# Side-chain changes in a minibinder against UPF0146 protein MMP0557

The starting design was a helical minibinder of 68 residues, modelled with its third helix lying against UPF0146 protein MMP0557 from Methanococcales. All structures and outcomes described here were predicted computationally and assessed at the interface, and none was measured.

Target sequence (possibly one domain of the protein): MDTVFKYIDENYQNLKNNGLKIAELGIGFYFNNAKKLKDSGFDVIVIDINKNAVLDAKDNGLNAFYDDLFEPNFEIYKNVGLIYSFRPPRDLQPFILKIAKKLNCDLIIKALSGEEPIEELKLVNYQGKPIYVWKRD

Starting binder sequence: SWKDLFDKFLEIIKKAGLTKKQREIAIIGAYEFMYYLYKYGLNPNLPEEVEVAVESFKNYVRFVKKHN

Predicted starting complex, target first:
């Protein structure tokens, strides 16, 4: 259940040294990944189009922003060095990847079980669990 | 199953100490969550996927109570 947190914690400690942020795209009402990353010392922002989800994320101590991933406001992504999304709708994945390409940062997606993500993402088997990664150039 | 997941949502609402108005909002929210989860392909027989859905709905119900 914490596969995304553990993978980031193992592989992205350099973000702390470089003053770079992690952004969770489409946080909804599930705050556990963002909270674990924040508690581990990462600078985390979270993003959703649902204004109630954004308000509830703020109530939970998260640095949360309202935005539409189909028409992103790149000002909110200033100093972001990694983006991830937890169980996003498949039709959002190309737009999330477009954001990662614009930012020139890595992308991590944890998909629903049995869901095949878009072809540009590479499967990483992390401790027996699949995650999907796009590495920046 | 989908029925077991919906029953879990209803139990969360029942135990939350909601006013009548808040309960009505939360029940509508339960149907909206179920529709969304079904549309985007959650597997209601996988405990890890169900656990995330239940935690998300718990957070939503607390939000309803706080803001209504």
């Amino acid at each position: 259940m914490d596969t995304v947190f553990k993978y980031i914690d193992e592989n992205y400690q350099n973000l702390k040294n470089n003053g770079l942020k992690i952004a969770e795209l489409g946080i909804g009402f599930y705050f556990n990944n963002a909270k674990k990353l924040k508690d581990s010392g990462f600078d985390v922002i979270v993003i959703d189009i649902n204004k109630n989800a954004v308000l509830d994320a703020k109530d939970n101590g998260l640095n949360a922003f309202y935005d539409d991933l189909f028409e992103p406001n790149f000002e909110i992504y200033k100093n972001v060095g990694l983006i991830y999304s937890f169980r996003p709708p498949r039709d959002l994945q190309p737009f999330i990847l477009k954001i990662a390409k614009k930012l020139n940062c890595d992308l991590i997606i944890k998909a629903l079980s049995g869901e095949e993500p878009i072809e540009e993402l590479k499967l990483v088997n992390y401790q027996g669990k699949p995650i999907y990664v796009w590495k920046r150039d | 199953s989908w029925k077991d997941l919906f029953d879990k949502f209803l139990e969360i609402i029942k135990k939350a100490g909601l006013t009548k108005k808040q309960r009505e909002i939360a029940i509508i929210g339960a149907y909206e969550f179920m529709y969304y989860l079904y549309k985007y392909g959650l597997n209601p027989n996988l405990p890890e996927e169900v656990e995330v859905a239940v935690e998300s709905f718990k957070n939503y119900v607390r939000f309803v109570k706080k803001h209504n």

Early in helix 3, binder E48 formed a salt bridge with target K129, E49 met target R87 and the backbone of target S113, and V52 lay against target Y30, F86 and R87. Midway, binder S56, N59 and Y60 gathered around target F29. At the far end, binder F63, K66 and H67 faced a target helix bearing N52, L55, D56 and D59. From helix 2, binder Y40 reached target P89.

Each design was made from, and compared with, the best one so far, called the reference. Residues below belong to the binder unless assigned to the target.

## The two ends of helix 3

E48→K came out far behind the starting design in the prediction. The glutamate had paired with target K129, whereas lysine put a positive charge beside it, and E51 also lost contact with target M1. Turning attraction into repulsion was the likely cause.

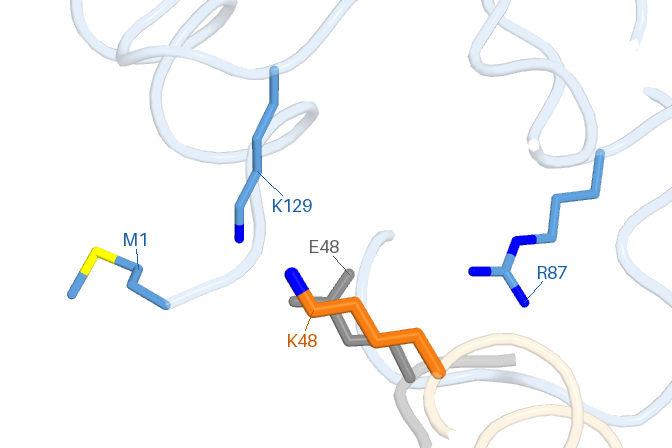
E48→K with target M1, R87 and K129, showing the old side chain in gray, the new one in orange and target residues in blue. The close-ups each come from a single predicted structure, whose polar contacts are dashed; the discussion ignores those that don't recur across predictions.

F63→Y was predicted to diminish binding. Phenylalanine had rested against target N52, L55 and D56. Tyrosine added a hydrogen bond to target N52, but both it and H67 lost touch with target L55, suggesting that the new bond did not repay the lost nonpolar contact.

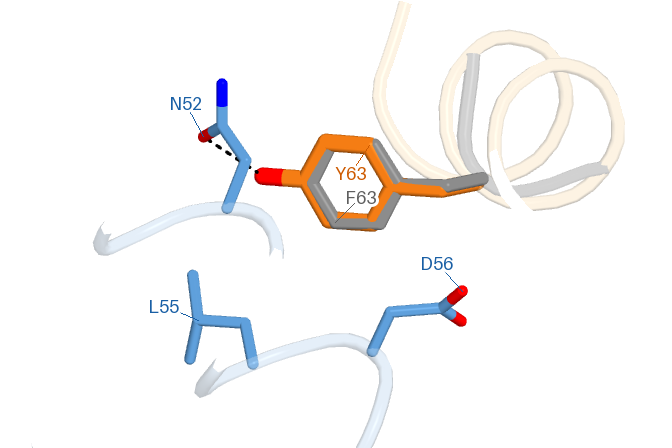
F63→Y with target N52, L55 and D56.

Together, E51→V and F63→I fell far behind in the prediction. E51 had touched target M1 and F63 the target helix, but the altered binder could not be placed reliably. No contacts were therefore available to explain the result or separate the changes.

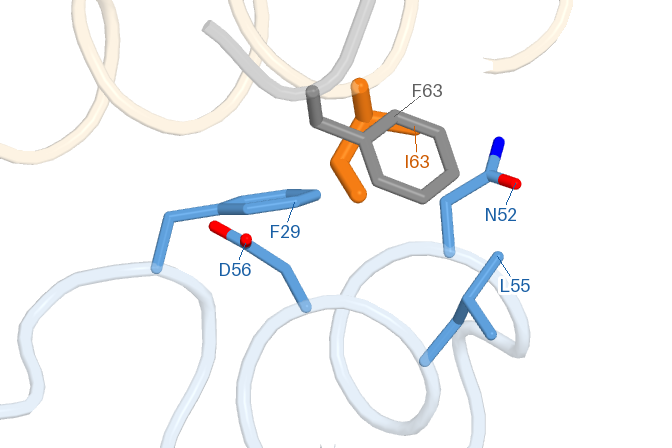
F63→I with target F29, N52, L55 and D56.

F63→N with H67→R was predicted to diminish binding greatly. The small, polar asparagine kept only the contact with target D56, while arginine lost the histidine's hydrogen bond to target D59 and merely grazed target L55. Poorer coverage of this helix probably mattered, though either change could have been responsible. The starting design remained the reference.

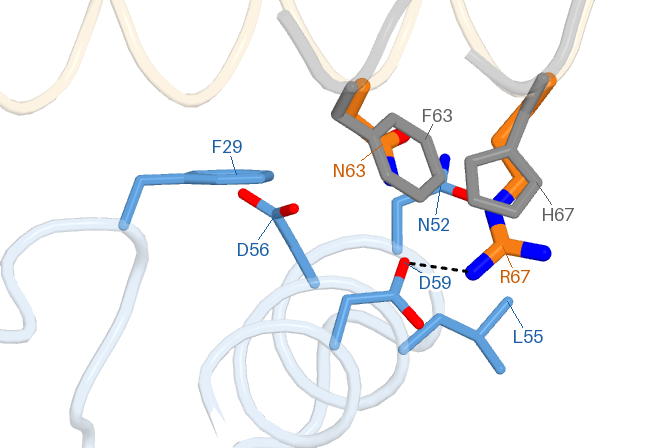
F63→N and H67→R with target F29, N52, L55, D56 and D59.

## Outer positions, the loop and the central face

K14→E with R62→K came out ahead in the prediction and became the reference. Neither position, in helices 1 and 3 respectively, held a lasting contact with the target before or after. E49 gained contact with target L112 and ceased to lie against target R87, but these shifts did not clearly explain the gain.

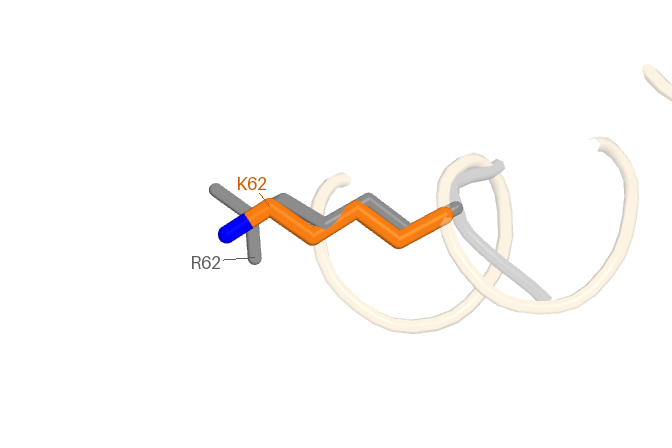
R62→K, with no target residue near enough to be drawn.

In the loop before helix 3, L46→F was predicted to boost binding and was carried forward. Leucine had only brushed target S113, whereas the larger ring settled against it. E49 also gained close contact with target S113 and R87, including a salt bridge to the latter. The ring may have both filled space and helped seat the neighbouring glutamate.

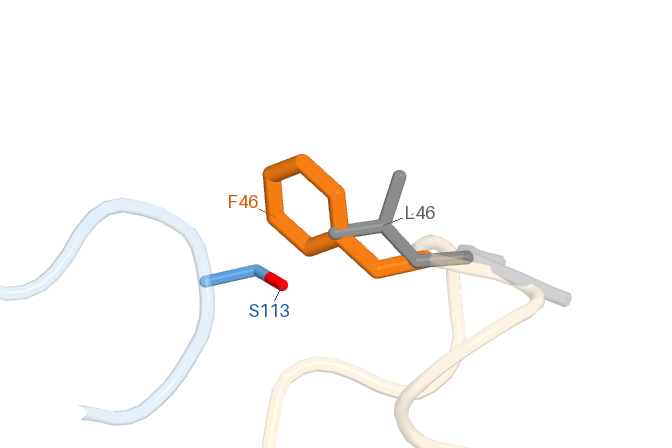
L46→F with target S113.

The design combining V52→K and K66→H came out far behind in the prediction, and its placement on the target was uncertain. V52 had sat among target Y30, F86 and R87, and K66 had paired with target D59. A lysine would plausibly be ill suited to a site of aromatic rings and arginine, but its effect was not isolated.

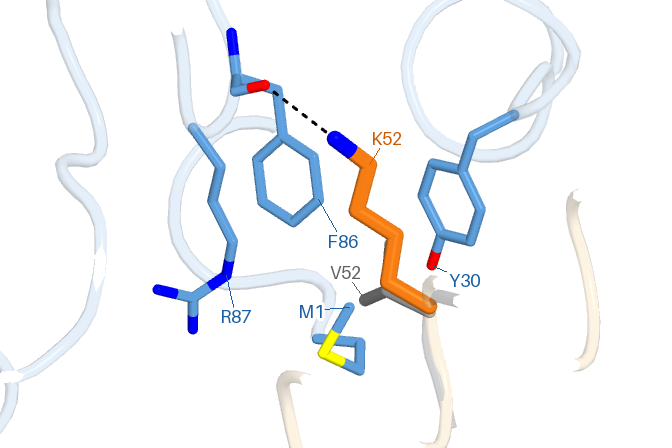
V52→K with target M1, Y30, F86 and R87.

F33→W in helix 2, with L42→V in the loop, left predicted binding about the same and was not retained. Tryptophan lay against target F29 as phenylalanine had, and valine, like leucine, scarcely reached target L112. F63 gained contact with target F29, while E48 lost a hydrogen bond to the backbone of target M1.

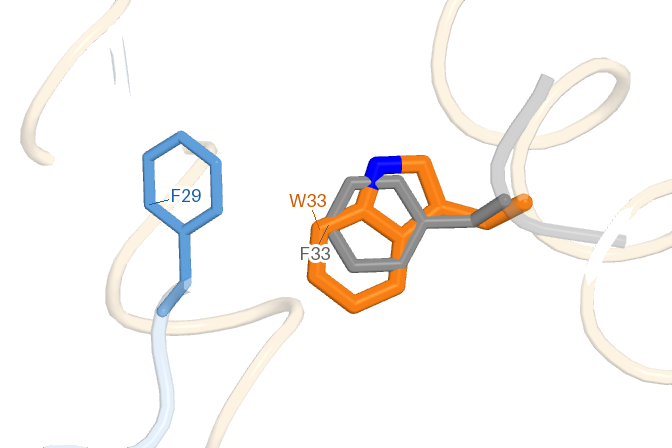
F33→W with target F29.

S56→A, midway along helix 3, came out level in the prediction, so serine stayed. Alanine kept the contact with target F29 and added one with target Y30. The serine hydroxyl thus appeared dispensable beside these rings.

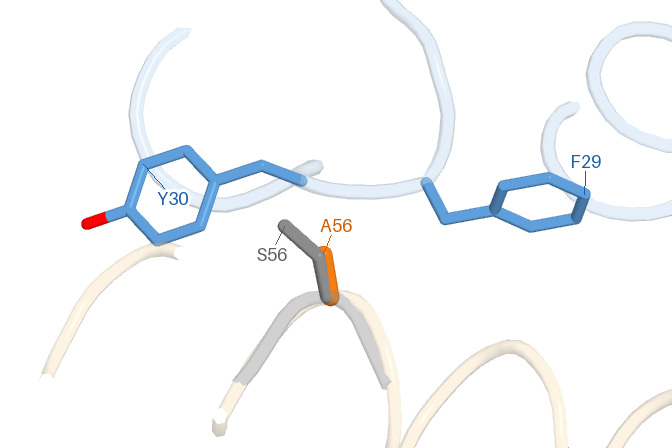
S56→A with target F29 and Y30.

Pairing E51→A with E55→F was predicted to diminish binding. The positions still touched target M1 and Y30 respectively, although E48 lost its hydrogen bond to the backbone of target M1. That bond had been lost without cost in an earlier design, so the contacts left this decline largely unexplained.

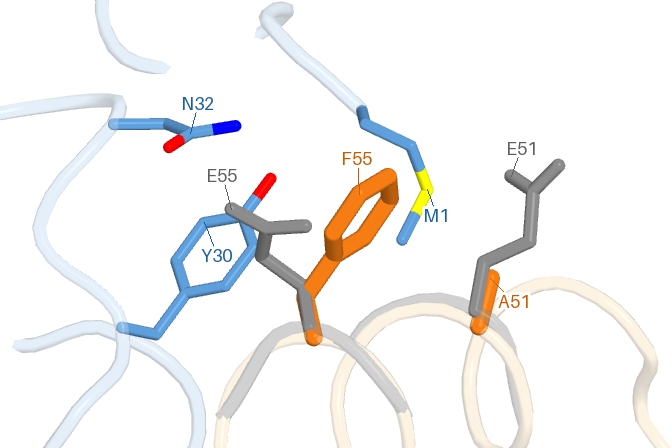
E51→A and E55→F with target M1, Y30 and N32.

The loop change L42→W came out ahead in the prediction and entered the reference. Where leucine had hardly reached target L112, tryptophan lay against both target L112 and R87. An indole offers a broad surface to aliphatic and arginine side chains, which probably outweighed the loss of V52's contact with target R87 and of E48's hydrogen bond to target M1. Greater reach would also explain why valine had added no contact here.

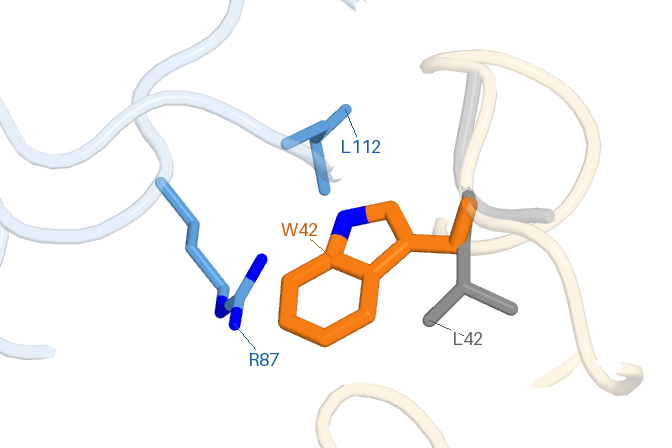
L42→W with target R87 and L112.

## Helix 3 opposite target M1, F29 and Y30

Predicted binding was essentially unchanged by E51→Y, which was not kept. Tyrosine touched target M1 just as glutamate had, suggesting that this contact did not depend on a negative charge.

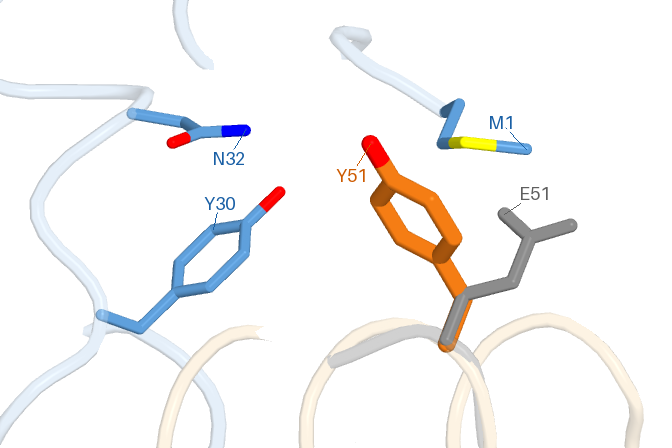
E51→Y with target M1, Y30 and N32.

E55→Y was predicted to diminish binding sharply. The position stayed against target Y30, but contacts were lost between F33 and target F29, E48 and target M1, and K66 and target D59. Such scattered losses suggested that the ring disturbed the seating of the whole binder. Phenylalanine here had also been part of a design that fell behind.

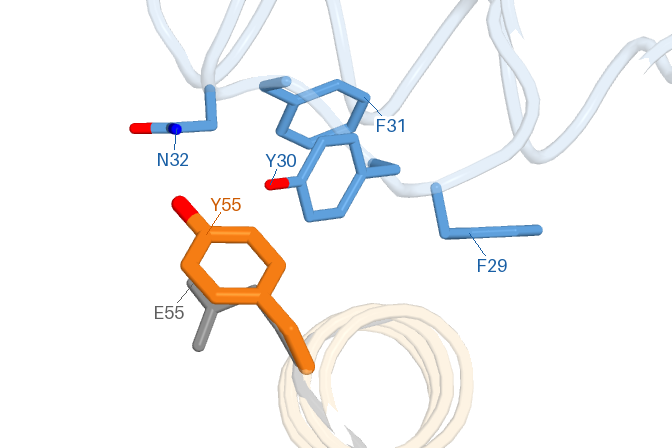
E55→Y with target F29, Y30, F31 and N32.

With S56→F, the design came out behind in the prediction. The ring touched target G28 as well as target F29, and F63 also reached target F29, but F33 lost that residue and K66 no longer lay against target D59. Since alanine had been tolerated, the likely difficulty was bulk in an already crowded site.

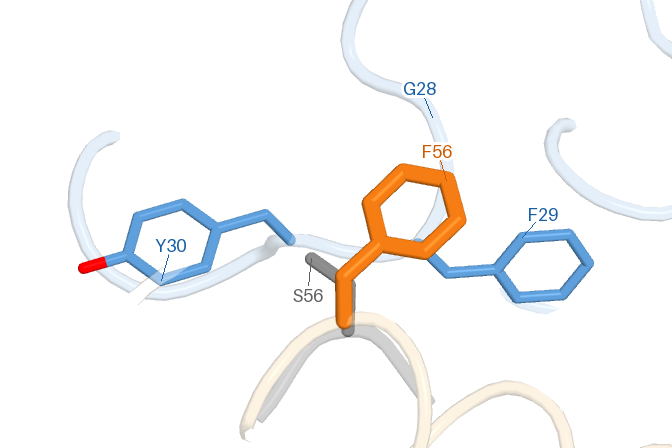
S56→F with target G28, F29 and Y30.

## Helix 3 from end to end

F63→L finished level with the reference in the prediction and was not adopted. Leucine preserved the contacts with target N52, L55 and D56, and H67 gained close contact with target D59. A nonpolar side chain of adequate reach seemed sufficient, even without a ring.

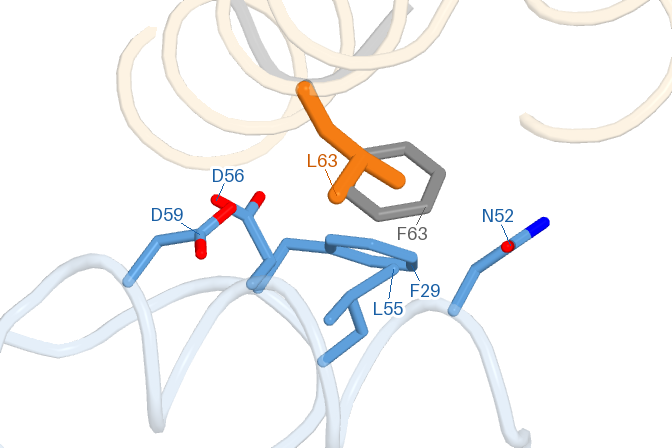
F63→L with target F29, N52, L55, D56 and D59.

E48→R with F63→H was predicted to diminish binding greatly. In this reference E48 formed salt bridges with target R87 and K129; arginine lost both and brought a like charge near the latter, while still touching target M1. Histidine kept the phenylalanine's contacts, reached target F29 and hydrogen-bonded to target N52. Given the result for E48→K, charge reversal was the likelier cause, though histidine may have contributed.

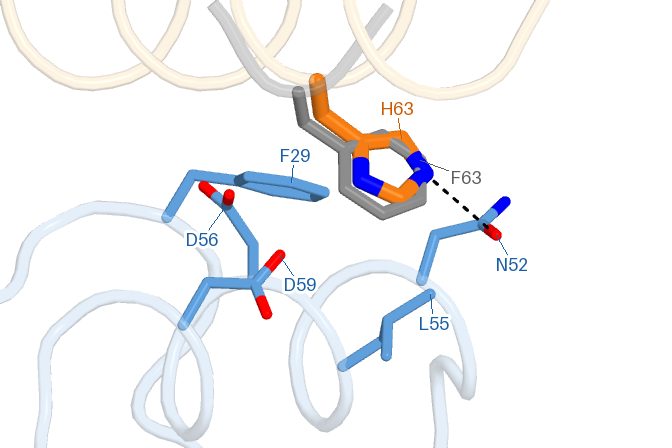
F63→H with target F29, N52, L55, D56 and D59.

Near the binder's C terminus, K66→G made little difference to predicted binding, and lysine was retained. Glycine gave up the salt bridge with target D59, and H67 lost contact with target L55. This charge pair apparently contributed little, perhaps because water competes well for charges at the edge of an interface.

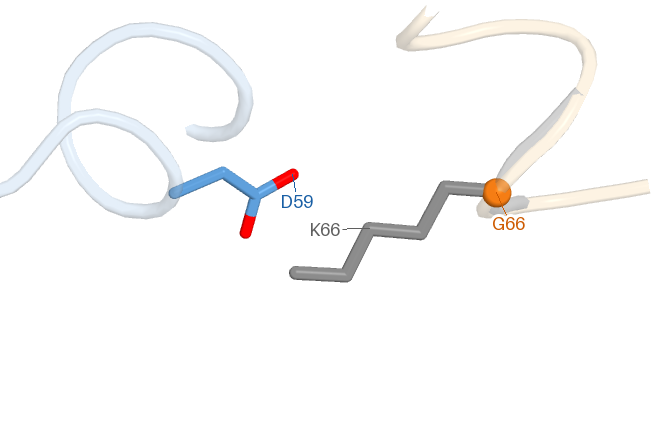
K66→G with target D59.

F63→Y, now made on the later reference, came out about even in the prediction and was not kept. Tyrosine again hydrogen-bonded to target N52, but this time held the contact with target L55 alongside target N52 and D56. The contrast supported the inference that losing target L55 had caused the earlier decline.

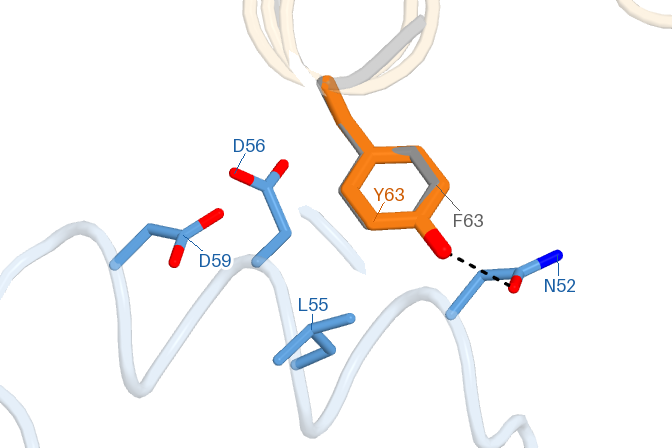
F63→Y with target N52, L55, D56 and D59.

K58→R was predicted neither to boost nor to diminish binding appreciably, and the reference stood. The change preserved the positive charge, and neither side chain engaged the target consistently.

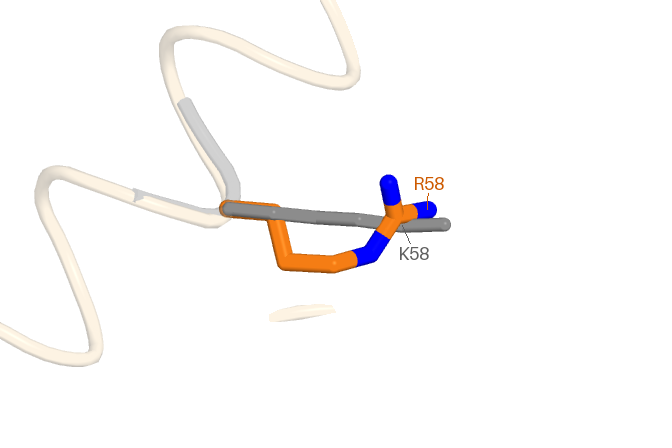
K58→R, with no target residue near enough to be drawn.

## The interface as a whole

The best design carried K14→E, L42→W, L46→F and R62→K. It came out far ahead of the starting design in the prediction, and its interface was modelled with confidence.

Final binder sequence: SWKDLFDKFLEIIEKAGLTKKQREIAIIGAYEFMYYLYKYGWNPNFPEEVEVAVESFKNYVKFVKKHN

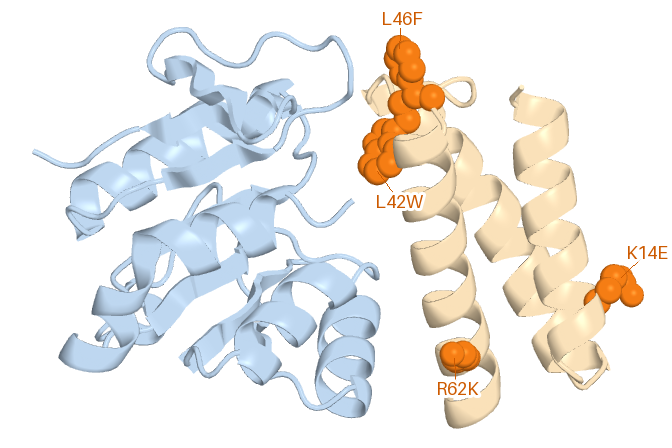
The final complex, with the target in pale blue, the binder in pale orange and side chains that differ from the start as orange spheres.

The predictions favored acidic side chains early in helix 3, with E48 pairing with target R87 and K129, and E49 engaging target R87 and S113. Beside them, they favored large aromatic loop residues: W42 against target R87 and L112, and F46 against target S113. The centre of the modelled interface rested on a nonpolar V52 near target Y30 and F86, and on F33, N59, Y60 and a small residue at 56 around target F29, although N59 and Y60, like E49, were never varied. Position 63 accepted phenylalanine, leucine or tyrosine when contact with target L55 was preserved, and positions 51, 58 and 66 tolerated the single changes tried.

The predictions disfavored a positive charge at 48 and aromatic bulk at 55 or 56. With less certainty, because each came with a second change, they also argued against lysine at 52 and asparagine or isoleucine at 63.